# Designing a minibinder for a bacterial DUF4258 protein

An arginine on a loop of the target, a bacterial DUF4258 domain-containing protein, offers a binder both a positive side chain and a backbone open to hydrogen bonding.

Target sequence: MALEIEQLRKLCTDKNIKWSRHALKRLRERHISMDDFEKCIMCGEIIRQYPDDRPTPSCLILGWIRPGTALHDVVGSDGEFLYAITAYYPDKNEWESDMKTRKER

Starting 82-residue minibinder: MLSRRLRRFRRLFLRWARRNRRRIRSPSARAEPAEDGGTEILVVTFESDNGEVEVAFSPDQPPPLDDDDFESFLEFALERAQ

Modelled complex:
């Protein structure tokens, strides 16, 4: 089942986000705040869909959280909660300048 | 054949599955042809008490960037399947 950005934004606004211990550790290590994670969802777009992932579908979201600063969020959802899986700052060596087209290597 | 990154993830999955033998059953990691005829994708599967997990990784798609992201994804999938 493909995820929709408007549904994910509603889950954020309703504060229905689940943060696993593993996700929080990654965010901390990468200096990504929960606020920036949420901002990525509220201002961003889904650039990859994994609708066949089980037990829940997942997706990759690109958001420009500050001028010149892109963030990638990986999230899953069952429709009731948004599950934070991981997040990172996209590597310019792996992504084109739009931060959504992967460079061939 | 699988990319170097995906071959590493295959090894990590099998090791993780061994460590988690009490929580999962029937772990499998297989290479499948990509739809475009390019490099292969990695498909991992396992079962838990309340469901089946199946996740596909391709060389063209995130995630994960490193070993810790990969294990975080596996733990997420297991938690949701229980």
């Amino acid at each position: 089942m493909a995820l929709e950005i408007e549904q994910l934004r509603k889950l954020c606004t309703d504060k229905n986000i689940k943060w696993s211990r593993h996700a929080l550790k990654r965010l901390r290590e990468r200096h990504i705040s929960m606020d920036d994670f949420e901002k990525c969802i509220m201002c961003g777009e889904i650039i990859r869909q994994y609708p066949d992932d089980r037990p829940t579908p997942s997706c990759l979201i690109l958001g420009w959280i500050r001028p010149g600063t892109a963030l990638h969020d990986v999230v899953g959802s069952d429709g009731e909660f948004l599950y934070a899986i991981t997040a990172y700052y996209p590597d310019k060596n792996e992504w084109e300048s739009d931060m959504k087209t992967r460079k061939e290597r | 054949m699988l990319s170097r990154r995906l071959r590493r993830f295959r090894r990590l999955f099998l090791r993780w599955a061994r460590r988690n033998r009490r929580r999962i059953r029937s772990p499998s990691a297989r290479a499948e042809p990509a739809e475009d005829g390019g490099t292969e994708i990695l498909v991992v599967t396992f079962e838990s008490d309340n469901g089946e997990v199946e996740v596909a990784f391709s060389p063209d798609q995130p995630p994960p960037l490193d070993d810790d992201d990969f294990e975080s994804f596996l733990e997420f999938a297991l938690e949701r399947a229980q």

That arginine is target Arg54, which initially meets the binder's third strand. The binder's second helix lies against target Arg26, Arg30, Tyr83 and Ile85. Below, target residues are labelled as such, and all others belong to the binder. The parent is the best design so far. Every structure and binding outcome here is computed, not measured.

## Trial 1

Is the Val55 to Ala variant predicted to retain less affinity than the parent?

Prediction: No, about the same, and the parent stays. Val55, on the third strand, only grazes target Asp53 and Arg54. Alanine still grazes the aspartate, so the lost methyl groups apparently contribute little.

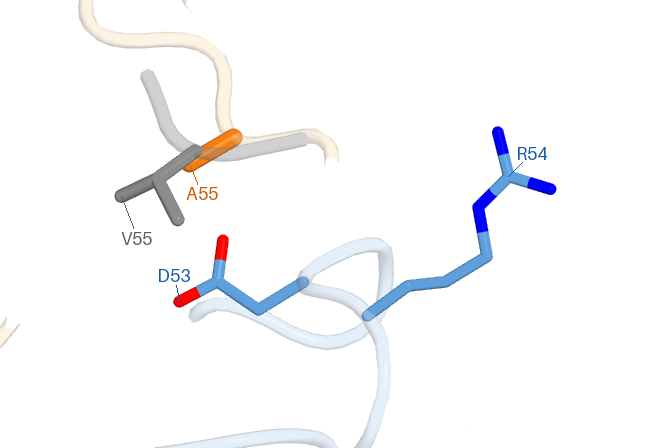
Val55 to Ala beside target Asp53 and Arg54, with the old side chain gray, the new one orange and target residues blue. These views use one predicted model apiece and draw its polar contacts as dashes; the description keeps to bonds found in a majority of the models.

## Trial 2

Should we expect Glu35 to Ser to weaken binding?

Prediction: No, it should bind far better, and it becomes the parent. The loop glutamate has no stable partner, whereas serine makes backbone and side-chain hydrogen bonds to target Asp52. Removing a negative charge plausibly lets the loop approach. The pose shifts, and Glu32 replaces Glu52 in a salt bridge with target Arg54.

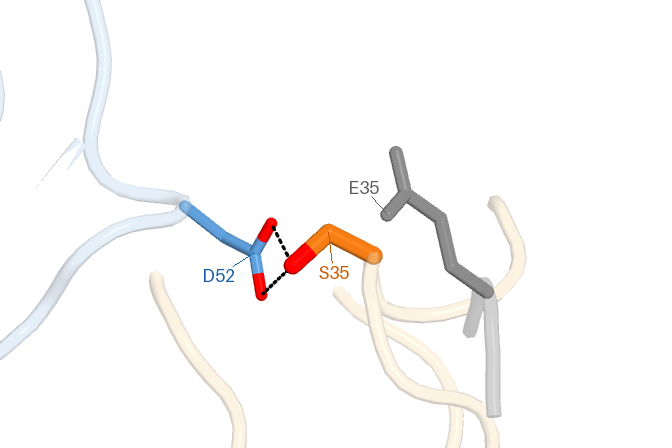
Glu35 to Ser beside target Asp52, with the old binder laid onto the new pose.

## Trial 3

Up, down or flat: how does Ala56 to Pro affect predicted binding?

Prediction: Down, sharply. Ala56, on the third strand, packs against target Arg54 and shares a backbone hydrogen bond with it. Proline, which has no amide hydrogen, keeps the packing but loses the bond, a likely cause of the drop. Alanine stays.

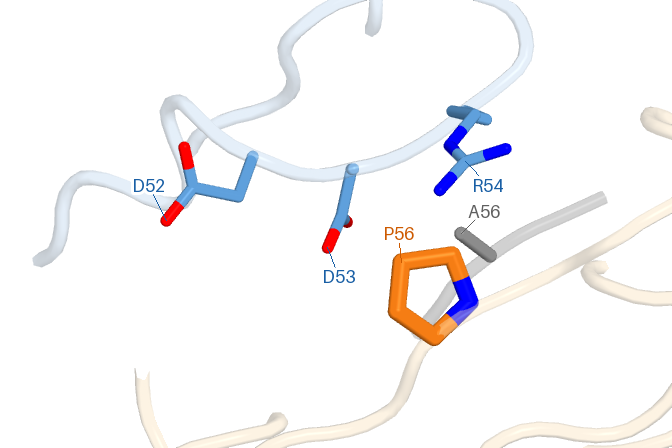
Ala56 to Pro with target Asp52, Asp53 and Arg54.

## Trial 4

Does Phe73 to Tyr leave less predicted affinity than the parent has?

Prediction: No, the variant holds more, and Tyr73 is carried forward. Either ring rests against target Ile85 from the second helix. Tyrosine adds a hydroxyl, but the contacts at this step do not explain the gain.

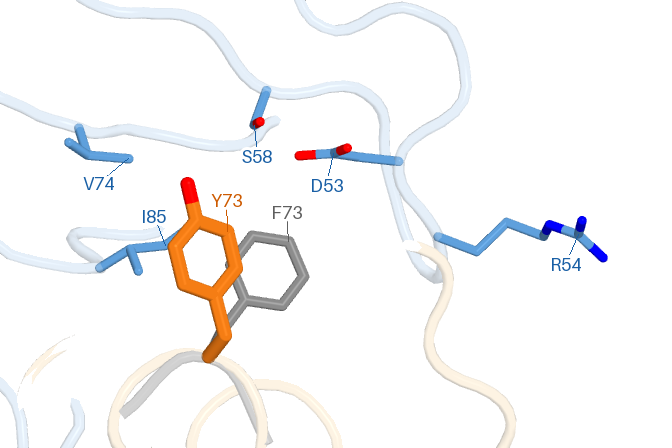
Phe73 to Tyr among target Asp53, Ser58, Val74 and Ile85.

## Trial 5

Is a variant with Ser72 to Met and Glu79 to Pro expected to bind worse?

Prediction: Yes, far worse, and neither is kept. Methionine replaces a hydrogen bond to target His22 with packing, while proline loses the contact with target Ser20 and may distort the second helix. Either could be responsible.

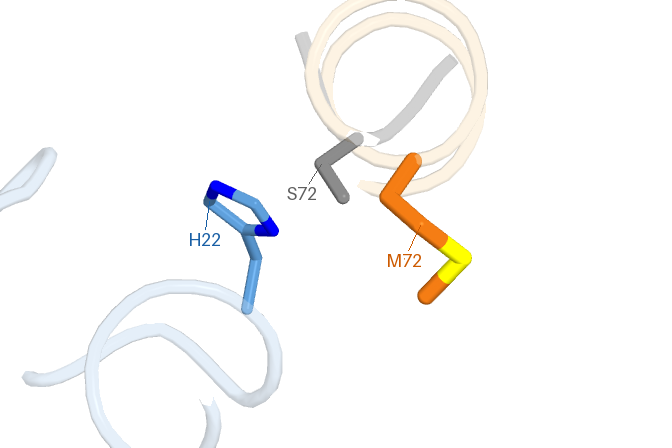
Ser72 to Met beside target His22, with the old binder laid onto the new pose.

## Trial 6

Do Ala56 to Val and Phe57 to Lys send modelled binding up or down, or leave it flat?

Prediction: Down, so the parent stays. Valine preserves the backbone bond to target Arg54, and lysine gains a salt bridge with target Asp53, which phenylalanine only brushed. Packing lost elsewhere, on target Asp52 and Trp95, may outweigh that gain.

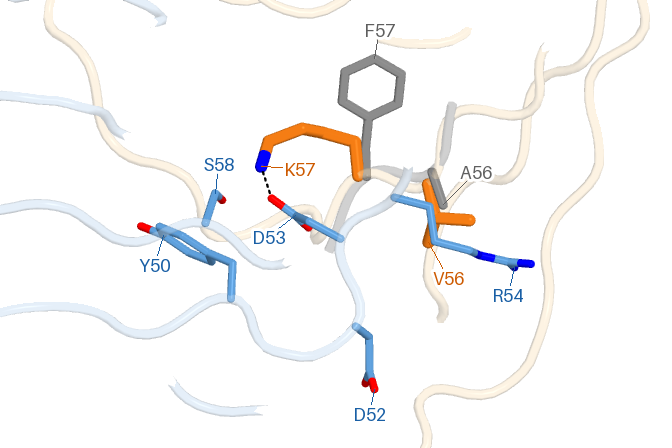
Ala56 to Val and Phe57 to Lys near target Asp52, Asp53 and Arg54.

## Trial 7

With Leu65 to Arg and Phe76 to Glu, is less affinity predicted?

Prediction: Yes, less, and both are dropped. The pose changes, and neither new residue holds a contact. Leu65, in a loop, only skimmed target Thr86, but Phe76 covered target Pro55, Tyr83 and Ile85. That hydrophobic patch probably suits a carboxylate poorly, though neither substitution is tested alone.

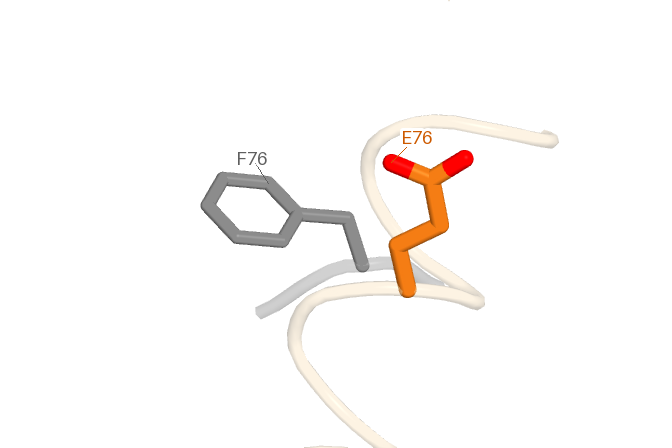
Phe76 to Glu, with the old binder laid onto the new pose and no target residue close enough to draw.

## Trial 8

Would Phe76 to Tyr be expected to bind worse than the parent?

Prediction: No, about the same, so phenylalanine stays. Tyrosine covers the same three target residues and adds a hydrogen bond to target Thr56. The shared ring seems to do the work.

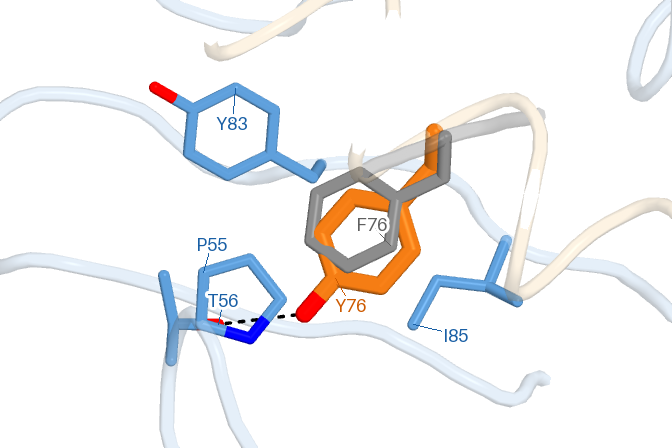
Phe76 to Tyr against target Pro55, Thr56, Tyr83 and Ile85.

## Trial 9

Up, down or flat: where does Ala56 to Leu take predicted binding?

Prediction: Down, by a large margin, and alanine is retained. Leucine touches target Arg54 but loses the backbone bond, and Glu32 loses its salt bridge to that arginine. The larger side chain may keep the strand from settling against the target loop.

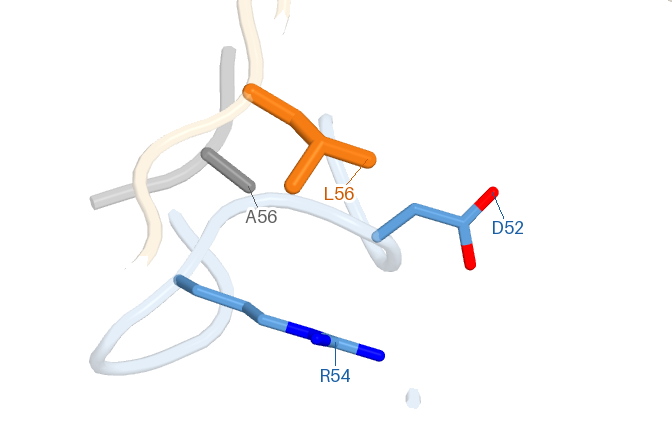
Ala56 to Leu beside target Asp52 and Arg54.

## Trial 10

Does the Asp68 to Pro variant retain less modelled affinity?

Prediction: Yes, far less, and it is set aside. Proline still leans on target Arg26 but cannot form aspartate's salt bridge, and Ser72 loses its hydrogen bond to target His22. Both the missing charge and a disturbed second helix could contribute.

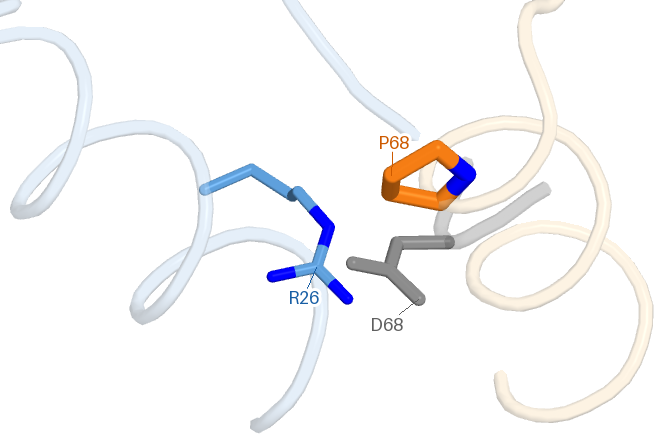
Asp68 to Pro beside target Arg26.

## Trial 11

Should we expect weaker binding from Glu54 to Lys with Gln61 to Met?

Prediction: Yes, weaker, so the parent stands. Lysine turns a salt bridge with target Arg54 into a meeting of like charges. Methionine, like the loop glutamine it replaces, makes only glancing contact. Repulsion is a plausible cause, but the pair does not isolate it.

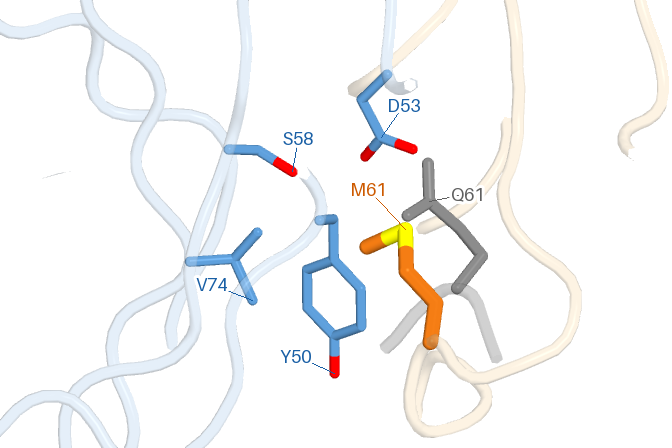
Gln61 to Met near target Tyr50, Asp53, Ser58 and Val74.

## Trial 12

Is predicted binding up, down or flat after Ala77 to Glu?

Prediction: Down, steeply, and alanine stays. Both residues touch target Pro55, but with glutamate the neighbouring Phe76 loses its packing on target Pro55 and Ile85. A longer, charged side chain probably unseats this end of the helix.

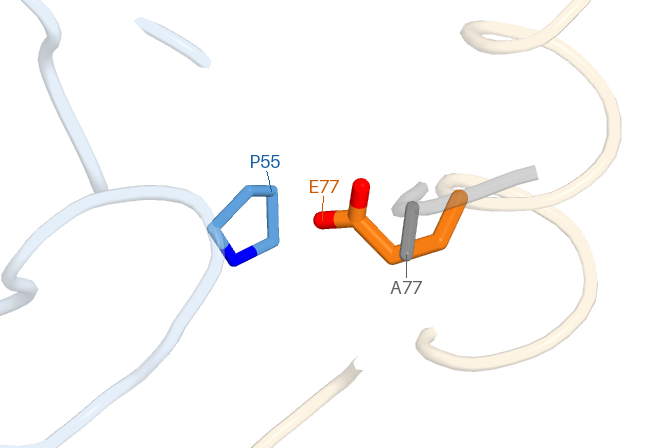
Ala77 to Glu against target Pro55.

## Trial 13

Do Phe57 to Val and Pro62 to Phe leave less predicted affinity?

Prediction: No, the variant holds more and becomes the parent. Position 57 still only brushes target Asp53, and Phe62 gives up proline's packing on target Tyr50. The benefit may be indirect: Val43 now meets target Arg54, Gln61 rests on target Tyr50, and the Pro63 backbone bonds to target Arg102. Neither substitution can be credited alone.

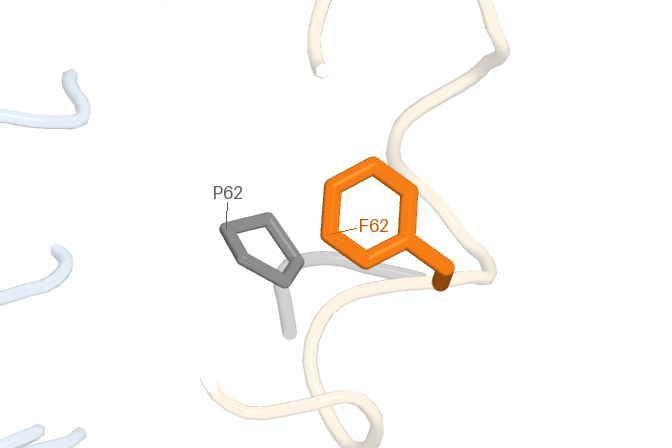
Pro62 to Phe, with the old binder laid onto the new pose and no target residue close enough to draw.

## Trial 14

Is Ser72 to Asp expected to bind worse than the parent?

Prediction: Yes, far worse, so serine stays. Aspartate gains a salt bridge with target Arg26 but gives up the hydrogen bond to target His22 and packing on target Ile85. Asp66 also loses its bridge to that arginine, suggesting that the new charge merely competes for an existing partner.

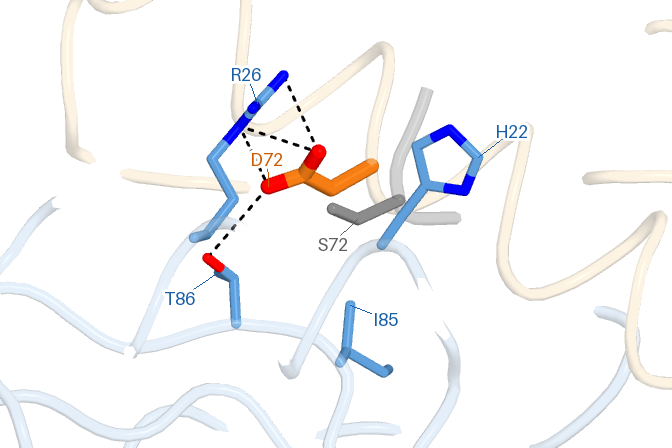
Ser72 to Asp among target His22, Arg26, Ile85 and Thr86.

## Trial 15

Up, down or flat: how does Gln61 to Pro affect computed binding?

Prediction: Down, and it is not kept. Proline retains packing on target Tyr50 and adds a backbone bond to it. However, glutamine's hydrogen bond to target Asp53 disappears, as does the bond from Pro63 to target Arg102, perhaps because the loop stiffens.

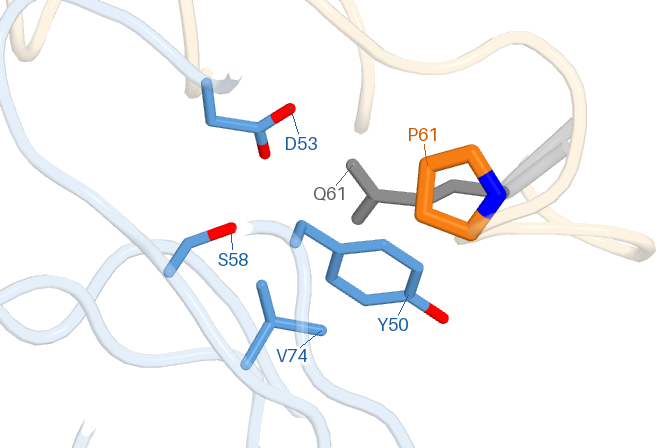
Gln61 to Pro near target Tyr50 and Asp53.

## Trial 16

Is the Asp69 to Pro variant predicted to retain less affinity?

Prediction: Yes, less, so aspartate stays. From the second helix, Asp69 bridges target Arg26 and Arg30 and hydrogen bonds to target Thr86. Proline only grazes target Thr86 and Tyr88, and losing that polar network probably explains the decline.

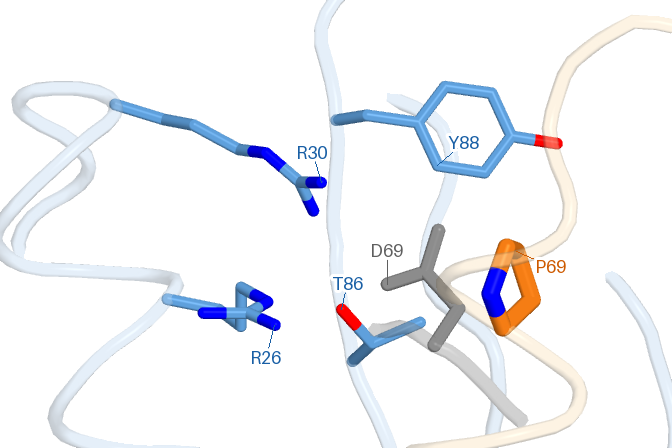
Asp69 to Pro with target Arg26, Arg30, Thr86 and Tyr88.

## Trial 17

Should we expect Ser58 to Asn with Gln61 to Pro to bind worse?

Prediction: Yes, worse, and the parent is unchanged. Asparagine repeats serine's loop contacts with target Tyr50 and Asp53. Proline reaches target Leu60, Val74 and Tyr88, but the bonds from Gln61 to target Asp53 and from Pro63 to target Arg102 are again lost, which may outweigh the additions.

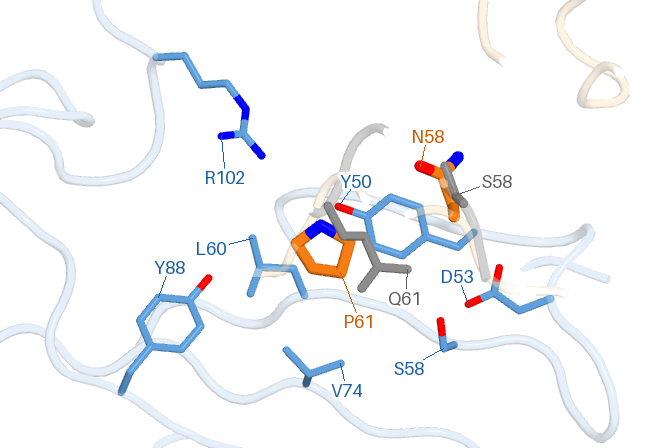
Ser58 to Asn and Gln61 to Pro among target Tyr50, Asp53, Leu60, Val74 and Tyr88.

## Trial 18

Is modelled binding up, down or flat with Asp69 to His?

Prediction: Down, and it is dropped. Histidine settles against target Val74, abandoning both salt bridges and the bond to target Thr86. As with proline, this suggests that the position needs its carboxylate.

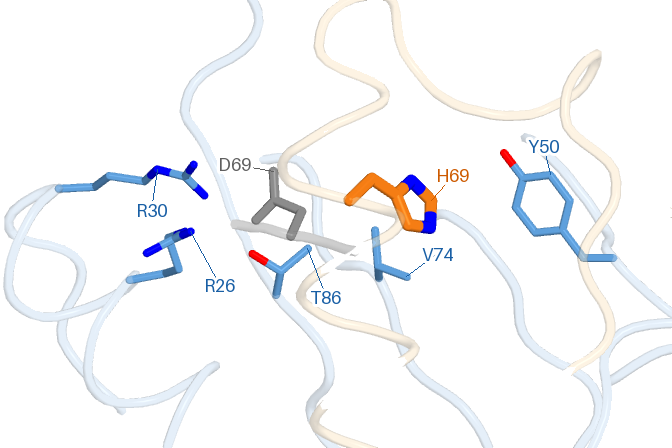
Asp69 to His near target Arg26, Arg30, Val74 and Thr86.

## What this target wants from a binder

The best design comes from trial 13 and carries Glu35 to Ser, Phe57 to Val, Pro62 to Phe and Phe73 to Tyr. It is predicted to bind far better than the start, with a confidently modelled interface.

Final sequence: MLSRRLRRFRRLFLRWARRNRRRIRSPSARAEPASDGGTEILVVTFESDNGEVEVAVSPDQFPPLDDDDFESYLEFALERAQ

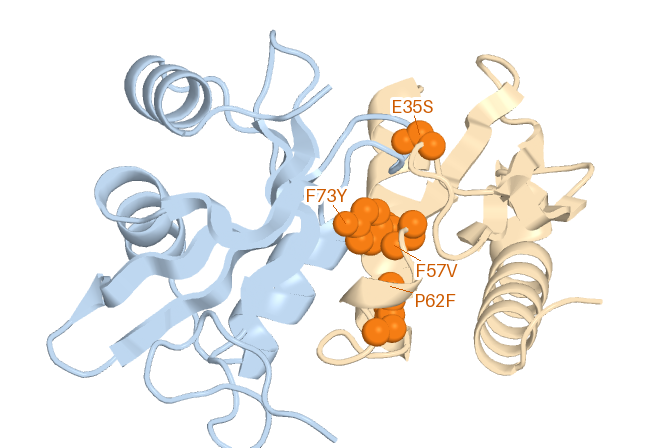
The final complex, with the target pale blue, the binder pale orange and side chains that differ from the start as orange spheres.

At the target loop from Asp52 to Arg54, the predictions favor hydrogen bonds from Ser35 and Gln61, a small Ala56 that pairs backbones, and acidic Glu32 and Glu54. Facing target Arg26 and Arg30, they favor aspartates at 66, 68 and 69, with a small, neutral Ser72 beside target His22. Over the hydrophobic patch, they favor an aromatic ring at 76, a compact Ala77, and Tyr73, which in the final model also hydrogen bonds to target Asp53 and Ser58.

They disfavor proline at 56, 61, 68 or 69, bulk at 56, and new acids at 72 or 77. An added contact tends not to improve predicted binding when it displaces established ones.